Substitutions in a minibinder against an EthD family reductase

The starting design is a 65-residue minibinder that lays two helices against an EthD family reductase from a Dehalococcoidia bacterium. Nothing here is measured experimentally: structures and binding effects alike are computational predictions.

Target sequence: MVDVPNRGGHRRGATMVKLISLVYRKRGVSDADFYGYWRDTHGPLVARTIPFAKRYVQNHPLQWTGFTYDADGIVEMWFDTEDHVRAYLEWRNTAGARDLKEDEDRFQDFRKTRRFVVREHQFETTGRPWNAGAGLPHGAG

Starting binder sequence: VLKKFTVDQPWGALDFLSRAIDKAEAKGDAALAAEFARLYDLVYNGTASPEDIQRVLEYQKKLSQ

Predicted starting complex, target first:
């Protein structure tokens, strides 16, 4: 028998489950076309089509000198429970998902997509102020 | 039909197959990459036959070790 922490405990508020998808640009689609289409066309379609998700977010990489990113973007979808993630996955095999899957194929290399199903653990950041030196150079405003 | 995915298995199959395609391509094994891509599309579209599902599950078991 394994005693798992918080199994019988009562926590404040429900812990959500998140589906994270690493997405990849389709061969032959420029960076500008990929990110523009994703934001302006695909995003609204996802938002009005997908069931169960409480929030949908696209993360578009910023260009930082020296960074190499392993994916072209990151999608986050929040669900109330793991069963809602399962239900979303089942929905993708229904006729209701046809337009979404066709649209994914227009700009993504859908076979490369990598996924994580995760539970968030949030911590409030109220960290101490940091001051690198005694005496601050000022004119600060 | 006796072979079906459990609720969670199609996503695990897609993750496995995606990685398997990449590995086969890196080795230059075009025939194997095509086999994994074929299975990927069947799972992705929800049209895998019981035999295809069995093949995916067997590949996952054999190659995940």
């Amino acid at each position: 028998m394994v005693d798992v922490p918080n199994r019988g405990g009562h926590r404040r508020g429900a812990t959500m489950v998140k589906l994270i998808s690493l997405v990849y640009r389709k061969r032959g689609v420029s960076d500008a076309d990929f990110y523009g289409y994703w934001r302006d066309t695909h995003g609204p379609l996802v938002a009005r089509t997908i069931p169960f998700a409480k929030r949908y977010v696209q993360n578009h990489p910023l260009q930082w000198t020296g960074f190499t990113y392993d994916a072209d973007g990151i999608v986050e979808m929040w669900f109330d429970t793991e069963d809602h993630v399962r239900a979303y996955l089942e929905w993708r095999n229904t006729a209701g998902a046809r337009d979404l899957k066709e649209d994914e194929d227009r700009f993504q290399d859908f076979r490369k997509t990598r996924r994580f199903v995760v539970r968030e653990h949030q911590f409030e950041t109220t960290g101490r102020p940091w001051n690198a030196g005694a005496g601050l150079p000022h004119g600060a405003g | 039909v006796l072979k079906k995915f459990t609720v969670d298995q199609p996503w695990g199959a897609l993750d496995f197959l995606s990685r398997a395609i990449d590995k086969a391509e890196a080795k230059g094994d075009a025939a194997l990459a095509a086999e994994f891509a074929r299975l990927y599309d069947l799972v992705y579209n929800g049209t895998a036959s019981p035999e295809d599902i069995q093949r995916v599950l067997e590949y996952q078991k054999k190659l995940s070790q």

Below, residues numbered above 65 always belong to the target, and all others to the binder. On the binder's first helix, Val7 and Asp8 meet Arg86, Asp8 through a salt bridge. Trp11 rests against Leu89, Arg92 and Arg115, while Ser18, Arg19 and Glu-like acidic Asp22 gather around Arg114. On the second helix, Tyr40 lies against Phe110 and Arg111, and Asp41 pairs with Arg111. Tyr44 hydrogen bonds to Arg92 and Glu104 and leans on Lys101 and Phe110.

Each round alters the best design so far, called the parent, and is compared with it.

1. What happens with phenylalanine in place of Trp11, leucine in place of Arg19 and leucine in place of Tyr44? The variant ranks far lower, and no reliable bound arrangement emerges. Leucine cannot make the hydroxyl hydrogen bonds of Tyr44, and phenylalanine offers less surface than Trp11, but neither loss can be singled out as the cause.

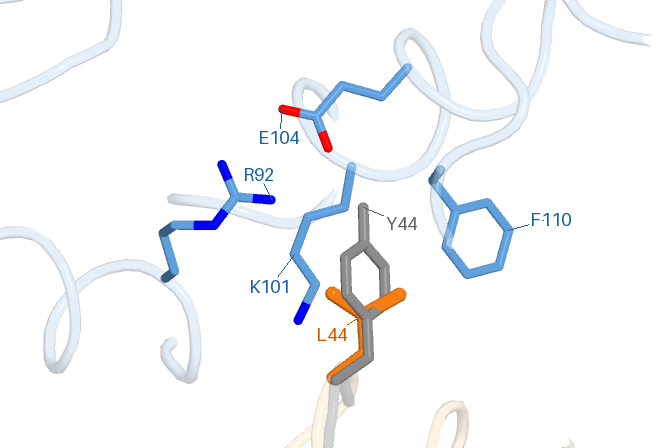
Leucine in place of Tyr44, overlaid on the earlier pose near Arg92, Lys101, Glu104 and Phe110, with the old side chain gray, the new one orange and target residues blue. Only one of the repeated predictions is pictured each time, with dashes for its possible hydrogen bonds; the text follows the consensus of the predictions, so the two can differ.

2. How does isoleucine in place of Val7 fare? It is predicted to be tolerated, with essentially no change. Valine touches Arg86 from the first helix, whereas isoleucine finds no lasting partner, suggesting that this contact contributes little here. The starting design remains the parent.

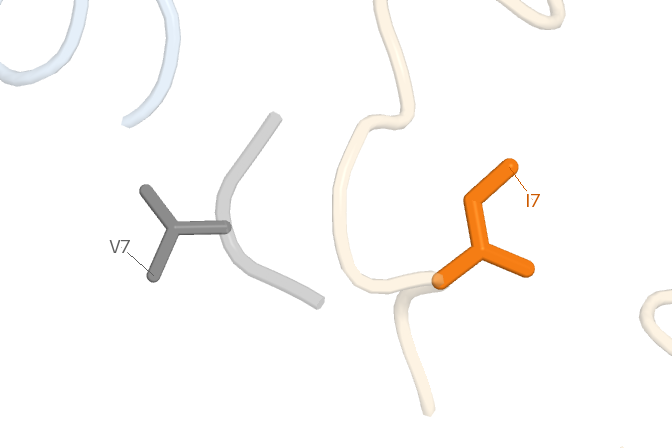
Isoleucine in place of Val7, with no target residue near enough to draw.

3. What follows from serine in place of Ala37 and lysine in place of Tyr44? Computed binding goes down sharply, and the binder has no dependable placement. Ala37, on the second helix, only grazes Arg111, so the loss of the well-connected tyrosine is the likelier cause.

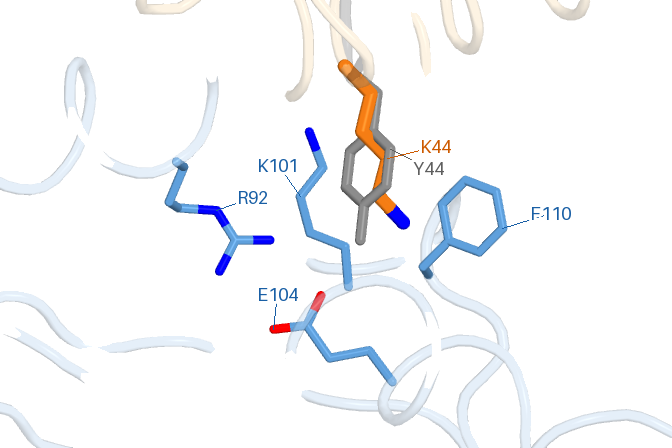
Lysine in place of Tyr44, overlaid on the earlier pose near Arg92, Lys101, Glu104 and Phe110.

4. What about glutamine in place of Pro10, glutamate in place of Asp22 and histidine in place of Tyr40? Predicted affinity increases greatly, and this variant becomes the parent. Gln10 hydrogen bonds to Asn93, where proline had no steady partner, and may also suit the first helix better. Glu22 preserves the salt bridge to Arg114. His40 still lies against Phe110 and Arg111, though without tyrosine's hydrogen bond to the Phe110 backbone. Val7 also reaches Leu89, and Asp41 reaches Phe110. The credit cannot be divided among the substitutions.

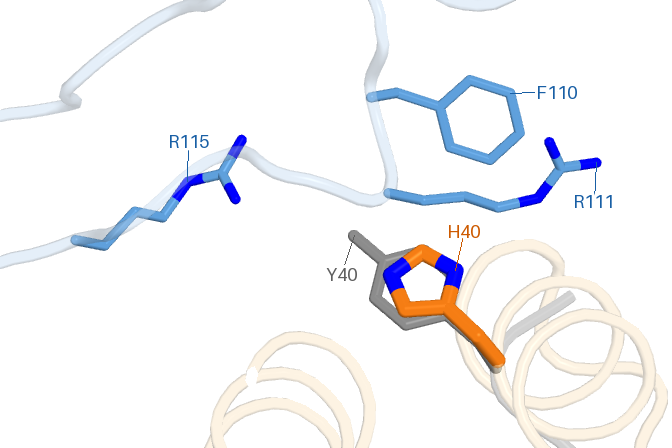
Histidine in place of Tyr40, with Phe110, Arg111 and Arg115.

5. How does the design respond to asparagine in place of Asp8, leucine in place of Ala37 and aspartate in place of Tyr44? It is far inferior by the score. Asn8 trades the salt bridge to Arg86 for a hydrogen bond, while Leu37 touches Arg111 as alanine does. Asp44 pairs with Lys101 but loses the bonds to Arg92 and Glu104, and the new pairing apparently cannot cover the combined losses.

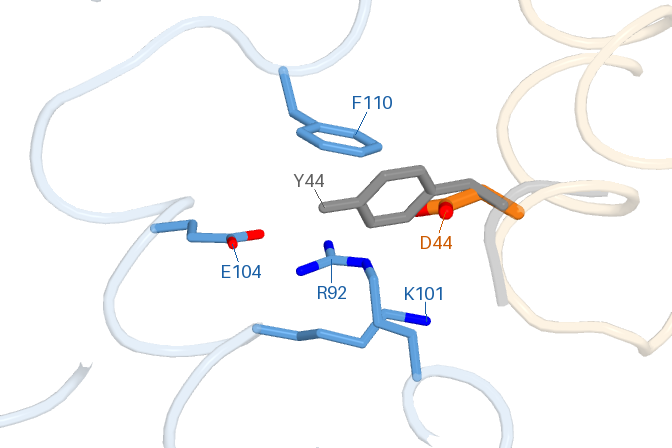
Aspartate in place of Tyr44, with Arg92, Lys101, Glu104 and Phe110.

6. What is the effect of glutamate in place of Trp11? Computed binding stays about level, and the parent is kept. Glutamate still touches Leu89, gives up Arg92 and forms a salt bridge with Arg115. Charge pairing seems to compensate for the lost ring at this arginine-flanked spot.

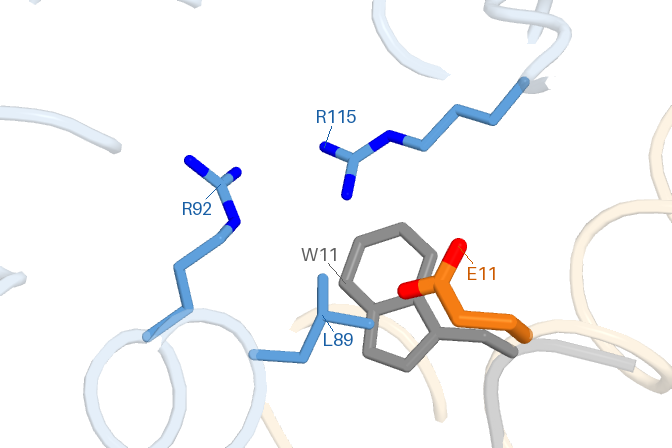
Glutamate in place of Trp11, with Leu89, Arg92 and Arg115.

7. Where do glycine in place of Asp8, phenylalanine in place of Tyr44 and threonine in place of Asn45 leave the design? It ranks much lower. Gly8 loses Arg86, as does neighbouring Val7. Phe44 keeps its ring against Lys101 and Phe110 but has no hydroxyl for Arg92 and Glu104. Thr45, like asparagine, only brushes Lys101, so the lost polar contacts at 8 and 44 are the likelier explanation.

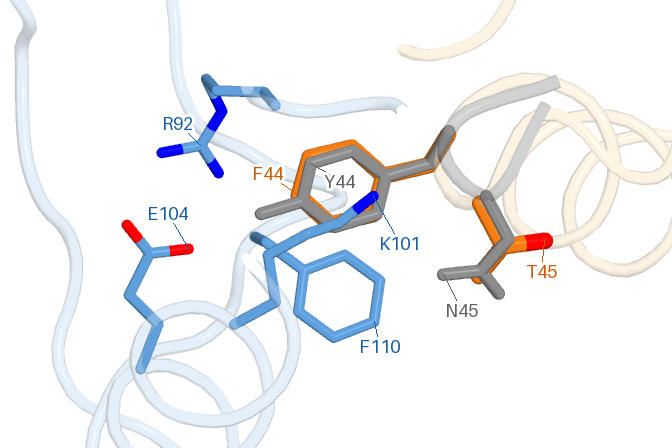
Phenylalanine in place of Tyr44 and threonine in place of Asn45, with Arg92, Lys101, Glu104 and Phe110.

8. What comes of glutamine in place of Asp15, isoleucine in place of Glu22 and aspartate in place of Ala37? Predicted affinity decreases. Gln15, on the first helix, gains a hydrogen bond to the Arg115 backbone, and Asp37 pairs with Arg111. However, Ile22 abandons the Arg114 salt bridge and rests on Lys112, while Tyr44 loses its hydrogen bonds to Lys101 and Glu104. Those losses may outweigh the gains.

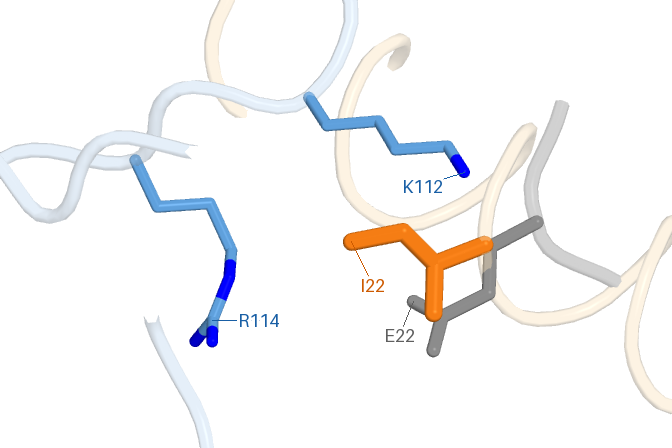
Isoleucine in place of Glu22, with Lys112 and Arg114.

9. What results from asparagine in place of Val7, tryptophan in place of Asp8 and glutamine in place of His40? The set is predicted to be very damaging, leaving no trustworthy model of the complex. It removes a nonpolar contact with Leu89, the acid facing Arg86 and the ring against Phe110, and any of these could matter.

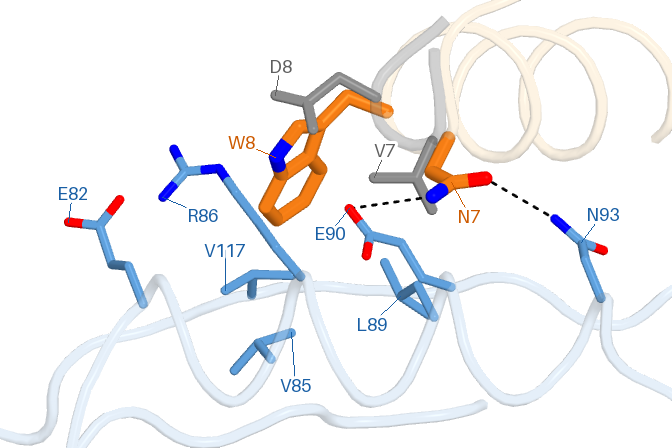
Asparagine in place of Val7 and tryptophan in place of Asp8, near Arg86, Leu89, Glu90 and Asn93.

10. How do tyrosine in place of Arg19 and tyrosine in place of Asp41 perform? Computed binding goes down. Tyr19 removes a positive charge beside Arg114, which might be expected to help, but scarcely touches that residue. Tyr41 stays against Phe110 and forfeits the salt bridge to Arg111, a plausible source of the decline.

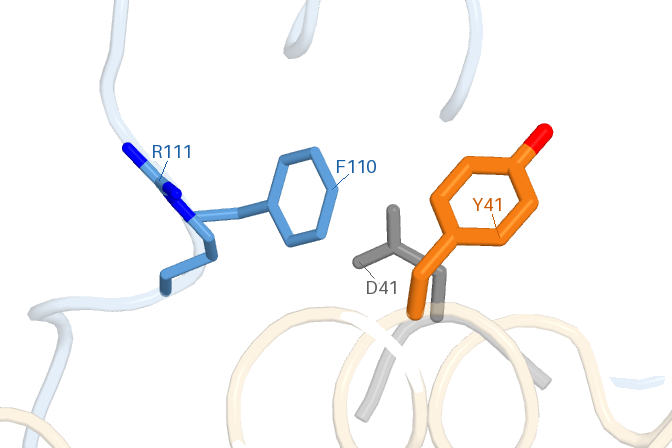
Tyrosine in place of Asp41, with Phe110 and Arg111.

11. What happens with leucine in place of Val7, isoleucine in place of Asp8 and isoleucine in place of Asp41? Predicted affinity decreases steeply. Leu7 keeps valine's contacts with Arg86, Leu89 and Glu90. The isoleucines give up the salt bridges to Arg86 and Arg111, which suggests that nonpolar side chains are poor replacements for acids facing these arginines.

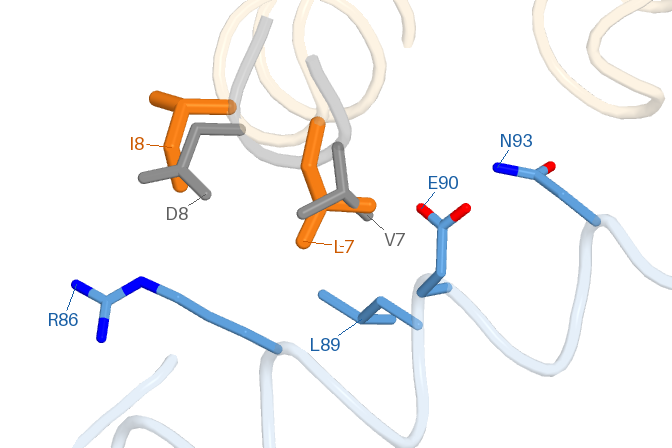
Leucine in place of Val7 and isoleucine in place of Asp8, with Arg86, Leu89, Glu90 and Asn93.

12. Does glutamate in place of Asp8 alter the ranking? Hardly at all, so the parent stays. The longer acid makes the same salt bridge with Arg86, suggesting that charge matters more than length here.

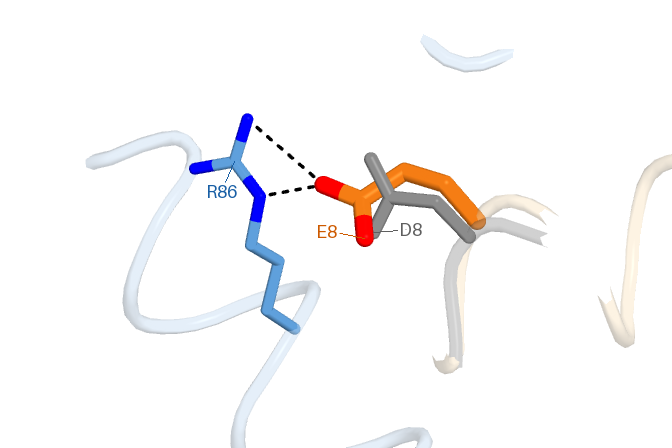
Glutamate in place of Asp8, with Arg86.

13. What does aspartate in place of Gly46 do? It is predicted to be advantageous and is carried forward. Glycine, in the loop after the second helix, is only just in reach of Asn93, whereas aspartate settles against it. The added contact may explain the gain, as might a less flexible loop.

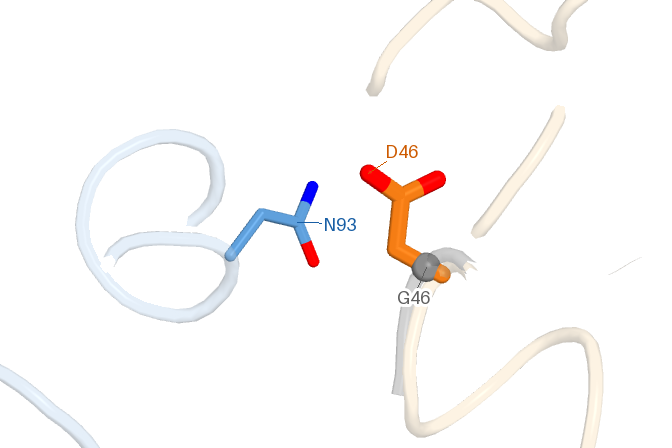
Aspartate in place of Gly46, with Asn93.

14. How do glutamate in place of Asp15 and leucine in place of Asp41 compare with the parent? The pair is inferior by the score. Glu15 reaches further than aspartate, touching Arg114 and hydrogen bonding to the Arg115 backbone. Leu41 retains Phe110 but cannot pair with Arg111, again pointing to the value of an acid at 41.

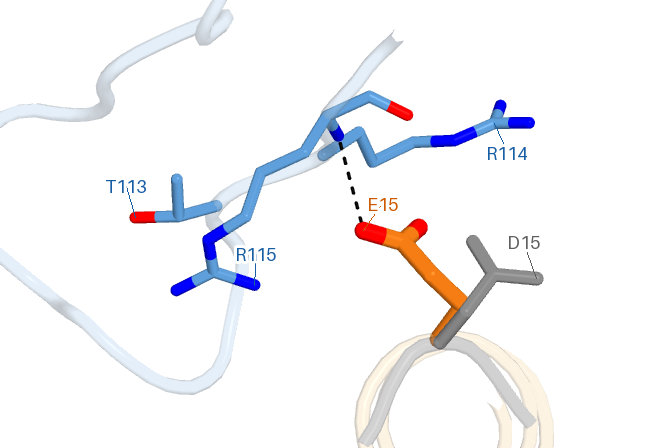
Glutamate in place of Asp15, with Thr113, Arg114 and Arg115.

15. What follows from lysine in place of Ser18 and glutamate in place of Tyr44? Computed binding goes down heavily. Lys18 exchanges serine's hydrogen bond to the Arg111 backbone for bonds to the backbone of Phe110 and Thr113. Glu44 forms salt bridges with Arg92 and Lys101 but loses Glu104 and Phe110. An acid may be unwelcome near Glu104, and the lysine adds positive charge to an already positive neighbourhood.

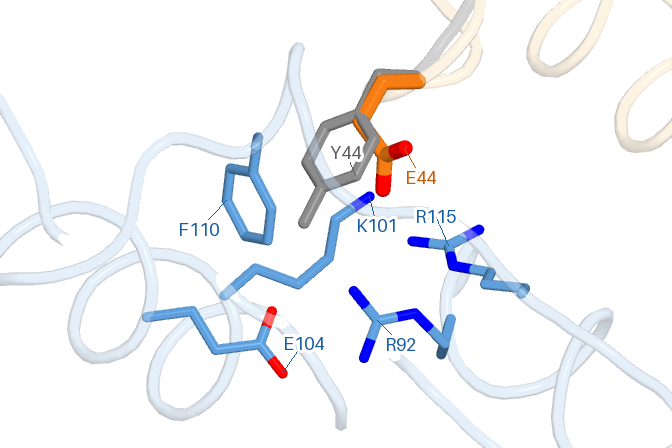
Glutamate in place of Tyr44, with Arg92, Lys101, Glu104, Phe110 and Arg115.

16. What about isoleucine in place of Val7 together with glutamate in place of Asp8? Predicted affinity is about unchanged, and neither is carried forward. Ile7 meets Arg86, Leu89 and Glu90 as valine does, and Glu8 maintains the salt bridge to Arg86.

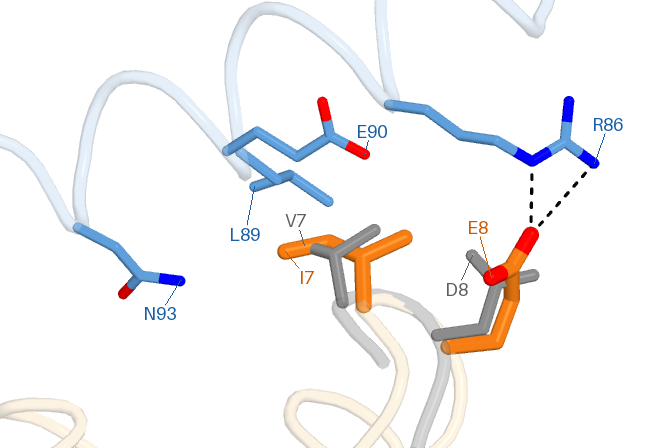
Isoleucine in place of Val7 and glutamate in place of Asp8, with Arg86, Leu89, Glu90 and Asn93.

17. How does the design fare with tyrosine in place of Asp15, serine in place of Asp41 and glutamate in place of Tyr44? It ranks far lower. Tyr15 merely skims Arg115, and Ser41 loses both Phe110 and Arg111. Glu44 keeps Phe110 and its backbone bond to Lys101, but not the bonds to Arg92 and Glu104. The second helix probably loses much of its grip.

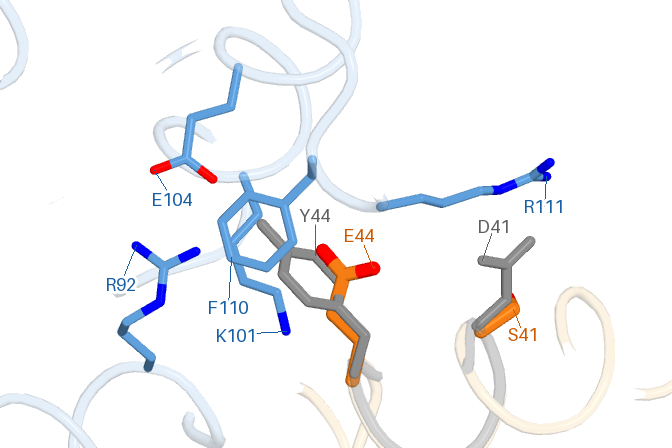
Glutamate in place of Tyr44 and serine in place of Asp41, with Arg92, Lys101, Glu104, Phe110 and Arg111.

18. What is the effect of isoleucine in place of Val7 and arginine in place of Tyr44? The variant is superior by the score and becomes the parent. Ile7 keeps valine's partners and made little difference in rounds 2 and 16, so arginine is the probable source. Despite the like charge of nearby Arg92, it forms salt bridges with Glu104 and Asp105, hydrogen bonds to the Lys101 backbone and lies against Phe110. Asn45 also gains a bond to Lys101. Given lysine's result in round 3, arginine's reach and broad, flat tip may matter as well as its charge.

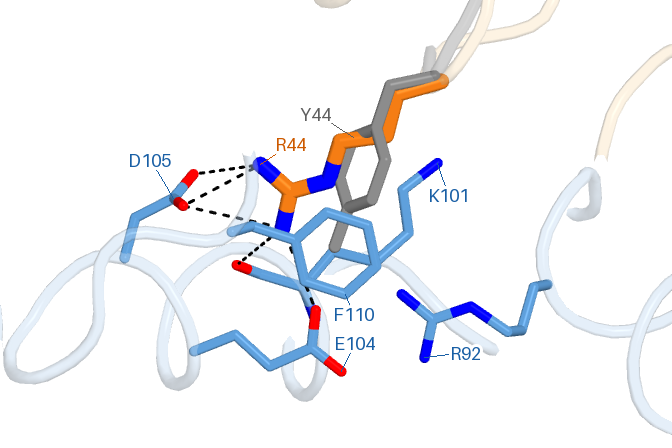
Arginine in place of Tyr44, with Arg92, Lys101, Glu104, Asp105 and Phe110.

19. What comes of alanine in place of Arg44 and serine in place of Asp46? Predicted affinity decreases. Ala44 still touches Phe110 and bonds to Lys101 through its backbone, but the salt bridges to Glu104 and Asp105 disappear. Ser46 hydrogen bonds to Asn93, which apparently does not make up the difference.

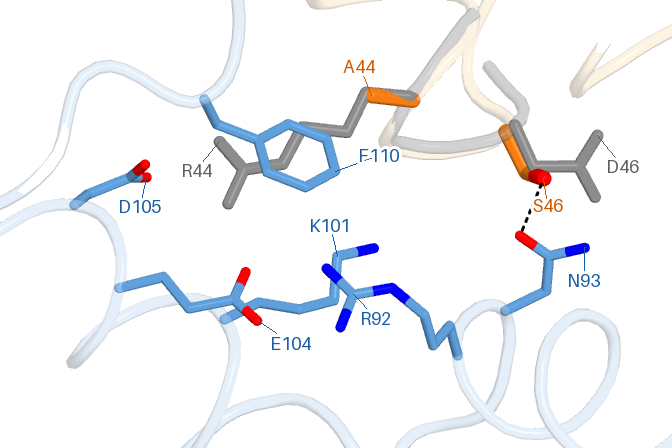
Alanine in place of Arg44 and serine in place of Asp46, with Arg92, Asn93, Lys101, Glu104, Asp105 and Phe110.

The best design overall comes from round 18 and carries Ile7, Gln10, Glu22, His40, Arg44 and Asp46. It ranks far higher than the start, and its interface is predicted with confidence.

Final binder sequence: VLKKFTIDQQWGALDFLSRAIEKAEAKGDAALAAEFARLHDLVRNDTASPEDIQRVLEYQKKLSQ

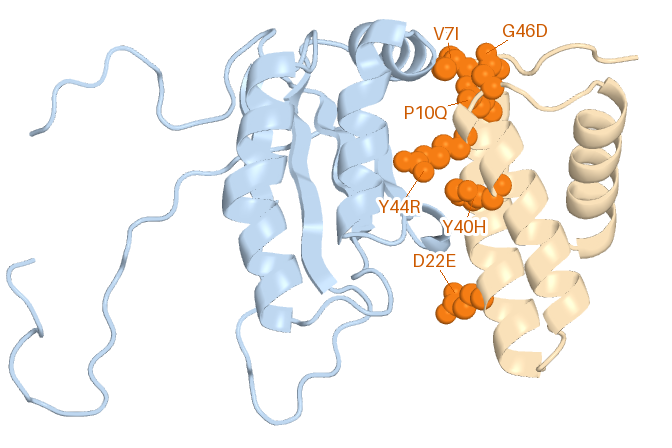
The whole final complex, with the target pale blue, the binder pale orange and side chains that differ from the start as orange spheres.

Against this arginine-rich surface, the predictions favor acids at binder positions 8, 22 and 41, facing the target's Arg86, Arg114 and Arg111. Aspartate and glutamate serve equally at 8. Every variant that removes one of these acids ranks lower, though always alongside other substitutions. Position 44 is favored as a long side chain that bonds to Glu104 while lying against Phe110: tyrosine serves, and arginine, which also reaches Asp105, appears better.

The predictions also favor aspartate over glycine at 46, beside Asn93, and the combination of Gln10, Glu22 and His40, with the histidine ring against Phe110 and Arg111. Position 7 accepts valine or isoleucine near Leu89, and position 11 accepts tryptophan or glutamate. They argue against trading the paired acids for uncharged side chains, and against acids, lysine, alanine, leucine or phenylalanine at 44, although each of those is seen only with other changes.